Substitutions in an antibody Fv designed against an HMA domain-containing protein

The target was an HMA domain-containing protein from Verrucomicrobiota, or possibly one domain of it: MKHLLTLLLSLIAITSCVAGDPVQFIYHGEVAGIMCIHCTHKVESALSKMEGVRTVKVTRNESGGLPRLEIIAARATLTREDAVKALGEDAKMYDLRSLKLVKAK

The starting binder was an antibody Fv: VH: EVTLKESGPALVKPTQTLTLTCTFSGFSLATDEGIVGWIRQPPGKALEWLANIDDDDDIAYNPSLKNRLTISKDTSKNQVVLTMTNMDPVDTATYYCARFPPVGEVVWGQGTMVTVSS VL: DIQMTQSPSSLSASVGDRVTITCLASEDIEIYLAWYQQKPGKAPKLLIYAVDLLQSGVPSRFSGSGSGTDYTLTISSLQPEDFATYYCQQAATMARTFGGGTKVEIK

The site comprised a loop from G33 to C36, a helix bearing I37, H38, T40 and K42, a helical patch around D90, K92 and M93, and loop residues between R60 and P67. Target residues carry no prefix, H: and L: mark the binder's heavy and light chains, and numbering is sequential along each chain. At the start, the heavy chain faced mainly H38, K42 and M93, while the light chain covered M35 to I37 and the R60 loop.

All structures and binding effects were computed, and none was measured. Each variant was made from the running best, initially the starting design, and ranked against it.

1. L:L53Q, in CDR-L2, left predicted binding about the same. The leucine had rested against G65, whereas the glutamine formed a hydrogen bond to that residue's backbone. Glycine offers little except backbone, so a polar contact may have been a fair exchange for modest packing. The starting design remained the running best.

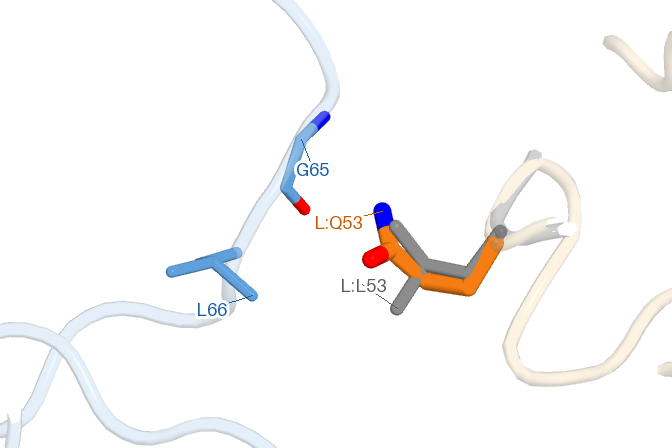
L:L53Q beside G65 and L66, with the old side chain in gray, the new one in orange and target residues in blue. The close-ups each come from a single predicted structure, whose polar contacts are dashed; only those that persist from model to model count as bonds in the text.

2. The predicted effect of H:V103W, in CDR-H3, was neutral. Valine had touched G33 and M93, and tryptophan kept both contacts while also reaching K92. There appeared to be room for a large ring here, but the added surface brought no evident advantage, and valine was retained.

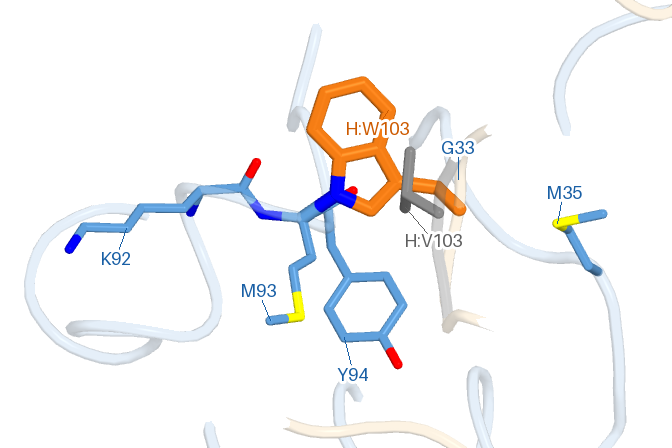
H:V103W with G33, M35, K92, M93 and Y94 of the target.

3. By the model, L:L53W made the Fv far less likely to bind. Leucine had lain against G65, but with tryptophan the complex could not be placed reliably. A rigid indole may be too bulky so close to the target backbone, although no dependable contacts were available to confirm this. The variant was set aside.

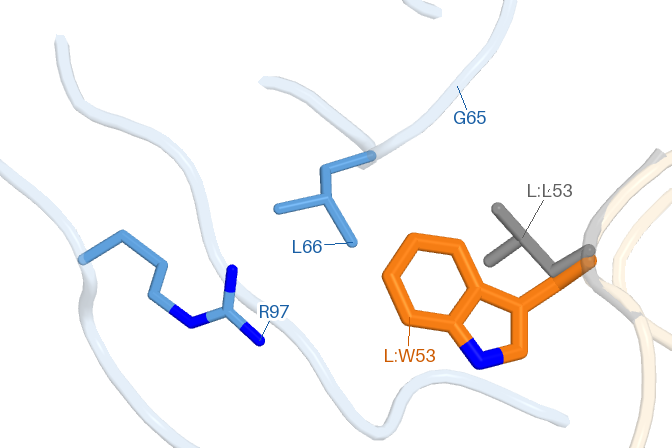
L:L53W laid onto the earlier design's pose, near G65, L66 and R97.

4. L:L53M had a negative predicted effect and was not kept. The leucine contact with G65 gave way to an uncertain binding arrangement. Since methionine is also nonpolar, and polar glutamine had been tolerated, hydrophobicity alone did not seem to suffice. Methionine perhaps lacked both the branched fit of leucine and the compensating hydrogen bond of glutamine.

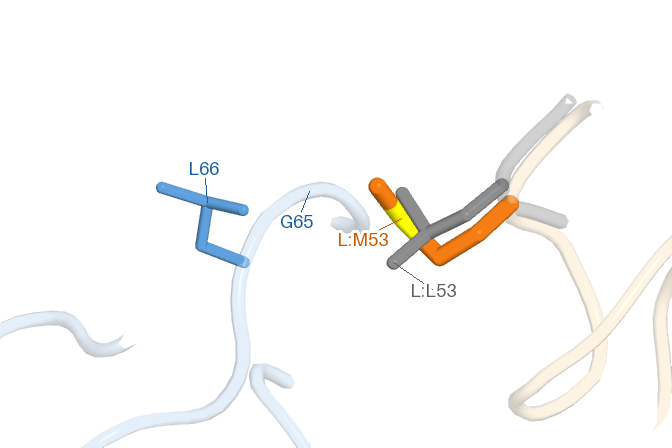
L:L53M next to target residues G65 and L66.

5. With H:D56S, in CDR-H2, the Fv was about as likely to bind as before, by the model. The aspartate's salt bridge to K42 was lost, and serine made no lasting contact. Elsewhere, L:Y32 packed against T40, L:V51 met R60, and L:D52 formed a salt bridge with R60. These gains may have offset the loss, and the running best was unchanged.

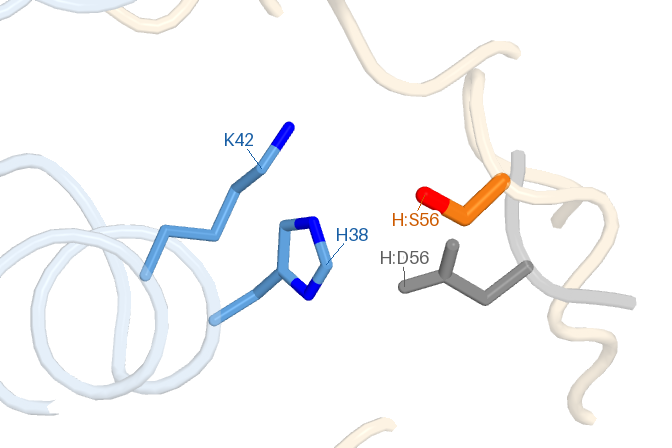
H:D56S with target residues H38 and K42.

6. The predicted effect of L:Y32N, in CDR-L1, was strongly negative. Tyrosine had packed against C36 and I37 and hydrogen-bonded to T40, whereas the asparagine variant had no well-defined placement. Asparagine can form hydrogen bonds, but it probably lacked the reach and broad surface to serve all three residues. Tyrosine stayed.

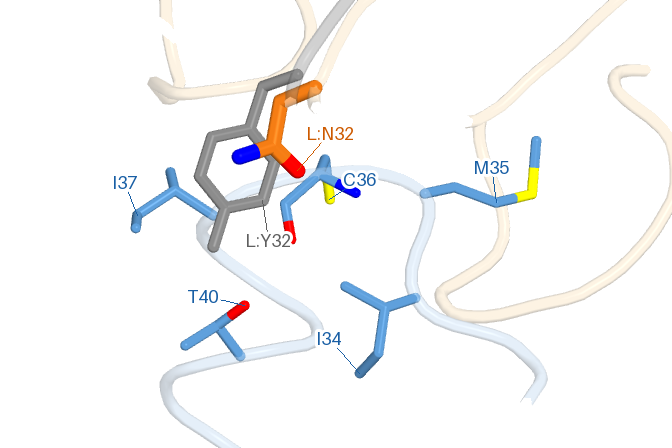
L:Y32N laid onto the earlier design's pose, with I34 to I37 and T40.

7. L:I29V, also in CDR-L1, made no appreciable difference to predicted binding. Neither isoleucine nor valine held a steady contact with the target, although L:V51 came to lie against R60. Removing one carbon away from the interface seemed to matter little, and the substitution was not carried forward.

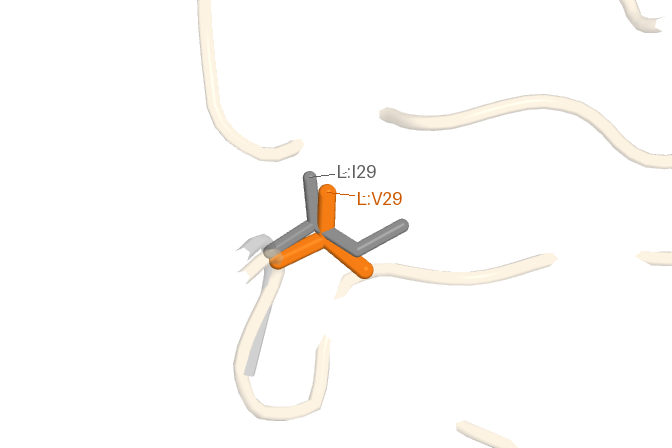
L:I29V, with no target residue close enough to be drawn.

8. L:I31V left the Fv much less likely to bind, by the model, and was rejected. This CDR-L1 isoleucine had packed against R60 and P67, and with valine the docking became uncertain. The same trimming that was harmless at L:I29 thus proved costly here, plausibly because the extra carbon was needed to reach the proline ring and the arginine side chain.

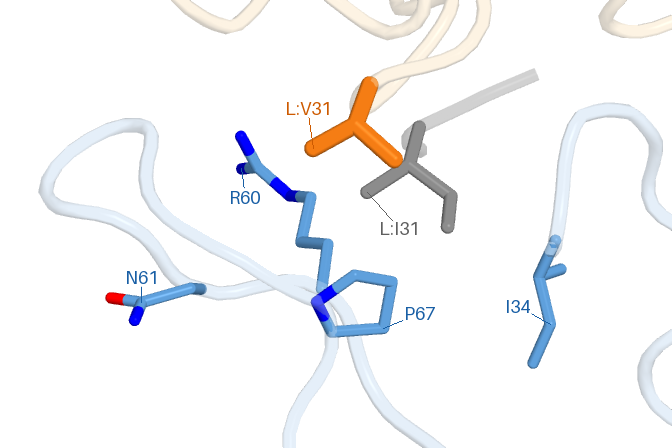
L:I31V among I34, R60, N61 and P67 of the target.

9. For H:D55Y, in CDR-H2, the predicted effect was negative. Aspartate had formed a salt bridge with K42, while the tyrosine variant gave no trustworthy complex. The loss of charge beside the lysine, the bulk of the ring or both could have been responsible. Aspartate was retained.

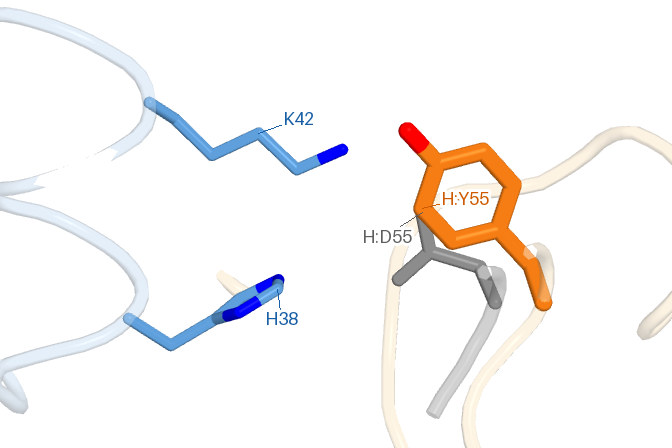
H:D55Y laid onto the earlier design's pose, beside H38 and K42.

10. L:A91E, in CDR-L3, was neutral in its predicted effect. Like alanine, glutamate packed against C36 and made a backbone-to-backbone hydrogen bond with I37, and L:Y32 additionally lay against T40. A main-chain bond requires no particular side chain provided the loop stays in place, which may explain the tolerance. The running best did not change.

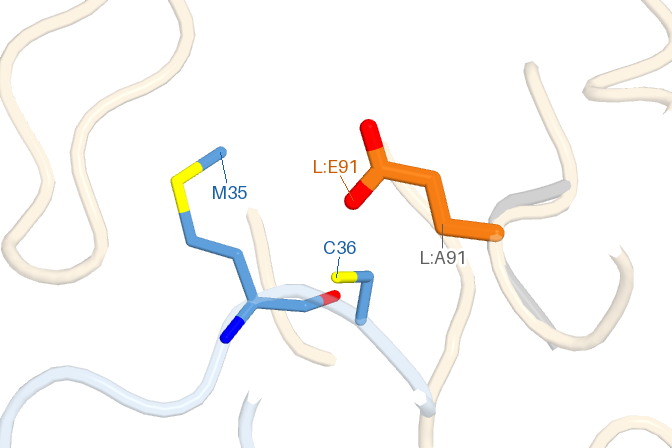
L:A91E next to target residues M35 and C36.

11. L:I31Q had a strongly negative predicted effect and was discarded. In place of the isoleucine packing on R60 and P67, there was no reliable interface to inspect. Glutamine has ample length but a polar tip, so, taken with the valine result, it suggested that this position needed both sufficient size and a nonpolar shape.

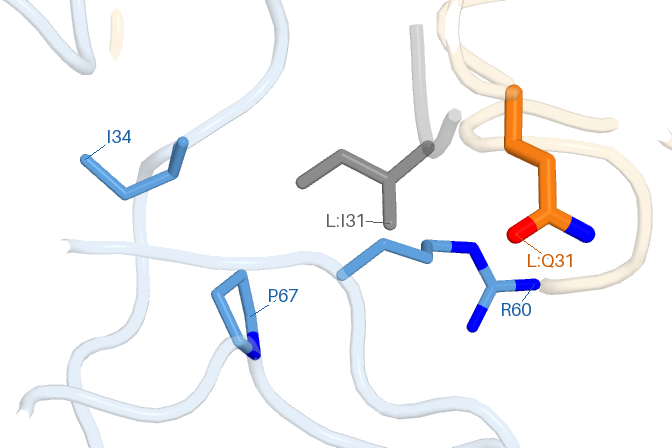
L:I31Q with I34, R60 and P67 of the target.

12. With L:M94D, in CDR-L3, the Fv was more likely to bind, by the model, and this variant became the running best. Methionine had made no steady contact, and aspartate only grazed H38, but the binder shifted on the target. H:D54 gained a salt bridge with K42. H:E33 lost its own bridge to K42 and its packing on M93, moved away from the like-charged D90 and settled against K92, while H:D56 drew near D90. The benefit may have come from this mixed rearrangement more than from the aspartate's own faint contact.

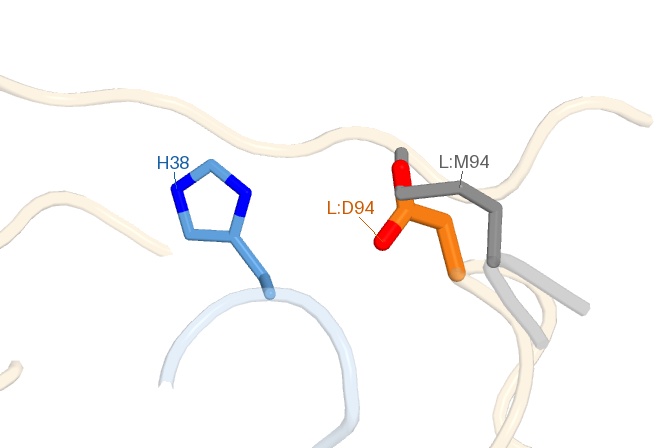
L:M94D beside target residue H38.

13. The predicted effect of H:E33P, in CDR-H1, was positive, and it was carried forward with L:M94D. Glutamate had packed only against K92, whereas proline met both K92 and M93. A compact, uncharged ring probably suited the methionine and the lysine's hydrocarbon stem, particularly with the acidic E89 and D90 nearby. Elsewhere, H:D55 paired with K42 but also approached D90, H:P102 met G33, and L:R96 left C36.

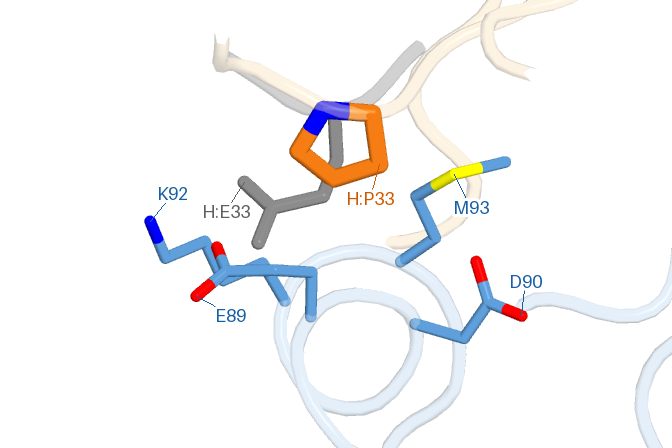
H:E33P with the old binder laid onto the new pose, near E89, D90, K92 and M93.

14. By the model, the L:A91F variant was far less likely to bind. Alanine had sat against C36 with its backbone bonded to I37, but phenylalanine left the binding arrangement unresolved. Given that flexible glutamate had been tolerated in the starting design, the likely difficulty was a broad, rigid ring where the two backbones came together. Alanine was kept.

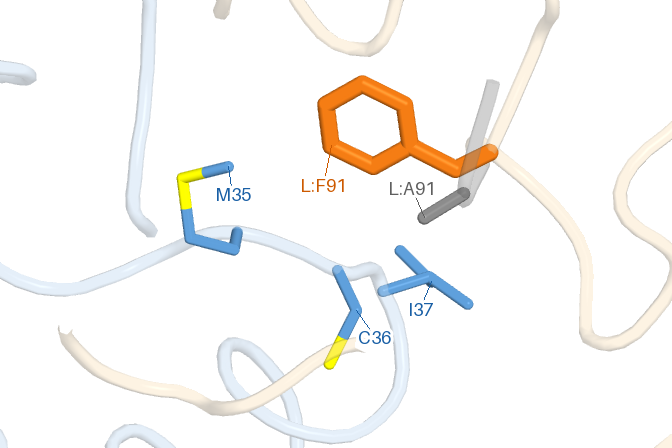
L:A91F with M35, C36 and I37 of the target.

15. H:P101G, in CDR-H3, had a positive predicted effect and joined the running best. Proline had made no steady contact, and glycine only brushed M93. Meanwhile, H:P102 lost its packing against G33 and Y94, and L:L46 lost contact with M35. The contacts did not explain the gain, although glycine may have let the loop adopt a less strained shape.

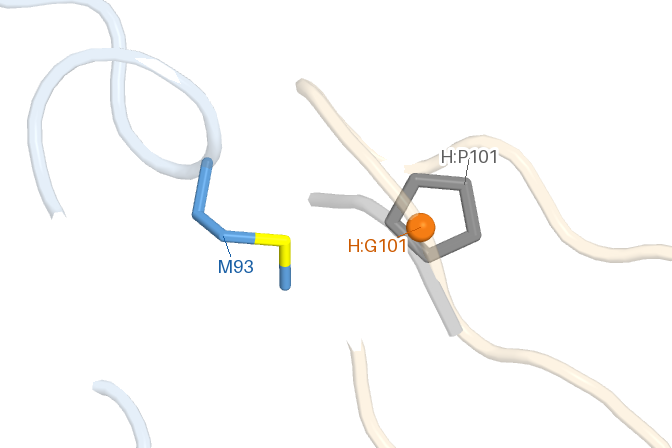
H:P101G near target residue M93.

16. Predicted binding was essentially unaltered by L:T93V, in CDR-L3. Threonine and valine, which are similar in shape, each made only glancing contact with I37. Exchanging a hydroxyl for a methyl group presumably buried too little surface to matter, and threonine remained.

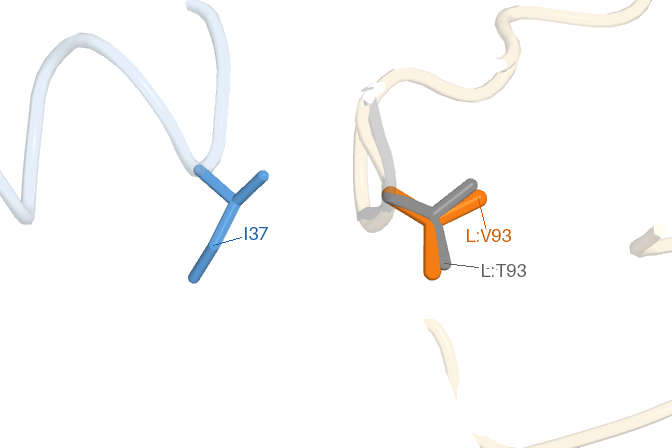
L:T93V beside target residue I37.

17. L:Y32G made the Fv much less likely to bind, by the model. Tyrosine had packed against C36, I37 and T40 and hydrogen-bonded to T40, whereas glycine scarcely reached M35 and C36. L:I31 gained contact with I34, and L:D52 exchanged its hydrogen bond to the G65 backbone for a salt bridge with R60. These adjustments apparently could not replace the missing side chain, and the variant was dropped.

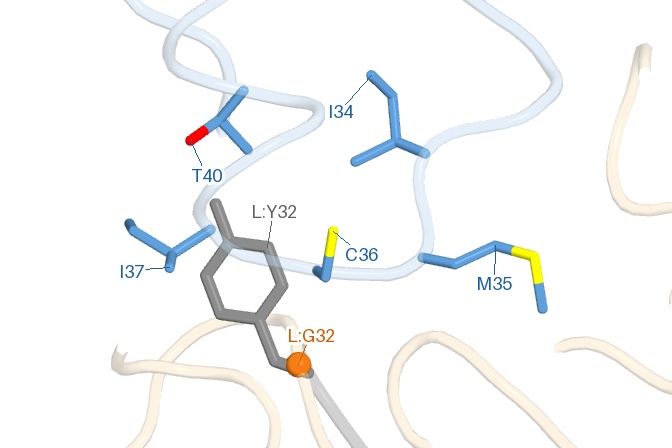
L:Y32G with target residues I34 to I37 and T40.

18. For L:Y32R, the predicted effect was strongly negative, and the running best stood. The tyrosine contacts with C36, I37 and T40 gave way to a complex that could not be modelled with confidence. Arginine has length and hydrogen-bond donors, but its charged, flexible side chain was probably a poor substitute for an aromatic ring on this largely nonpolar patch.

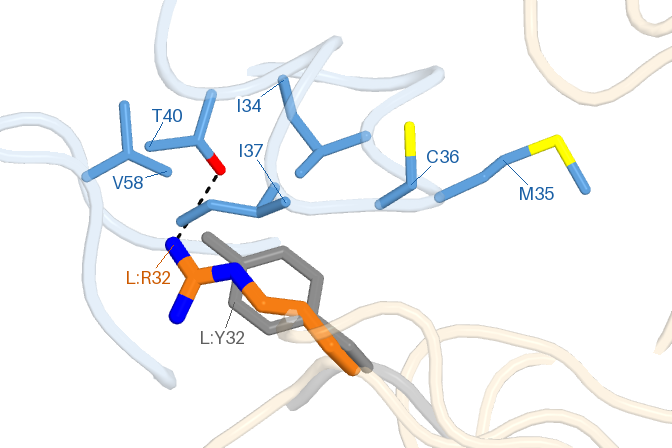
L:Y32R with target residues I34 to I37, T40 and V58.

The best design overall combined L:M94D, H:E33P and H:P101G. By the model, it was far more likely to bind than the starting design, and its interface was predicted with confidence.

Its sequence was: VH: EVTLKESGPALVKPTQTLTLTCTFSGFSLATDPGIVGWIRQPPGKALEWLANIDDDDDIAYNPSLKNRLTISKDTSKNQVVLTMTNMDPVDTATYYCARFGPVGEVVWGQGTMVTVSS VL: DIQMTQSPSSLSASVGDRVTITCLASEDIEIYLAWYQQKPGKAPKLLIYAVDLLQSGVPSRFSGSGSGTDYTLTISSLQPEDFATYYCQQAATDARTFGGGTKVEIK

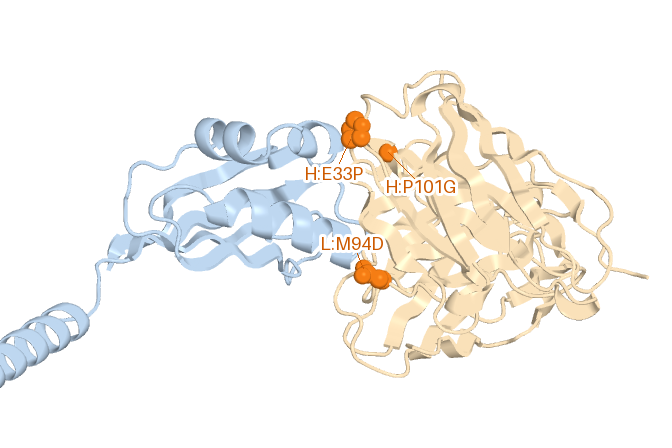
The whole final complex, with the target in pale blue, the binder in pale orange and the side chains that differ from the start as orange spheres.

Against this target, the predictions favored a closely fitted light chain. They preferred tyrosine at L:32, covering C36, I37 and T40 and hydrogen-bonding to T40, and isoleucine at L:31, against R60 and P67. Every replacement tried at these two positions carried a large predicted penalty. L:91 accepted alanine or glutamate, both of which preserved the backbone bond to I37, and L:53 accepted leucine or glutamine beside G65. Large aromatic residues at either position, and methionine at L:53, were best avoided. Contacts of L:Y49 and H:V106 with M35, and of L:D52 with G65, also featured in the final interface but were not tested by substitution.

On the heavy chain, the predictions favored proline over glutamate at H:33, facing K92 and M93, and the best design kept an acidic CDR-H2 in which H:D54 and H:D56 paired with K42. In the starting design, serine was tolerated at H:56, but tyrosine was disfavored at H:55. H:103, whose backbone bonded to M93 in the final complex, had earlier accepted either valine or tryptophan. Finally, the predictions favored aspartate at L:94 and glycine at H:101. Both hardly touched the target, which suggested that residues at the margin could matter through the way they positioned the loops around them.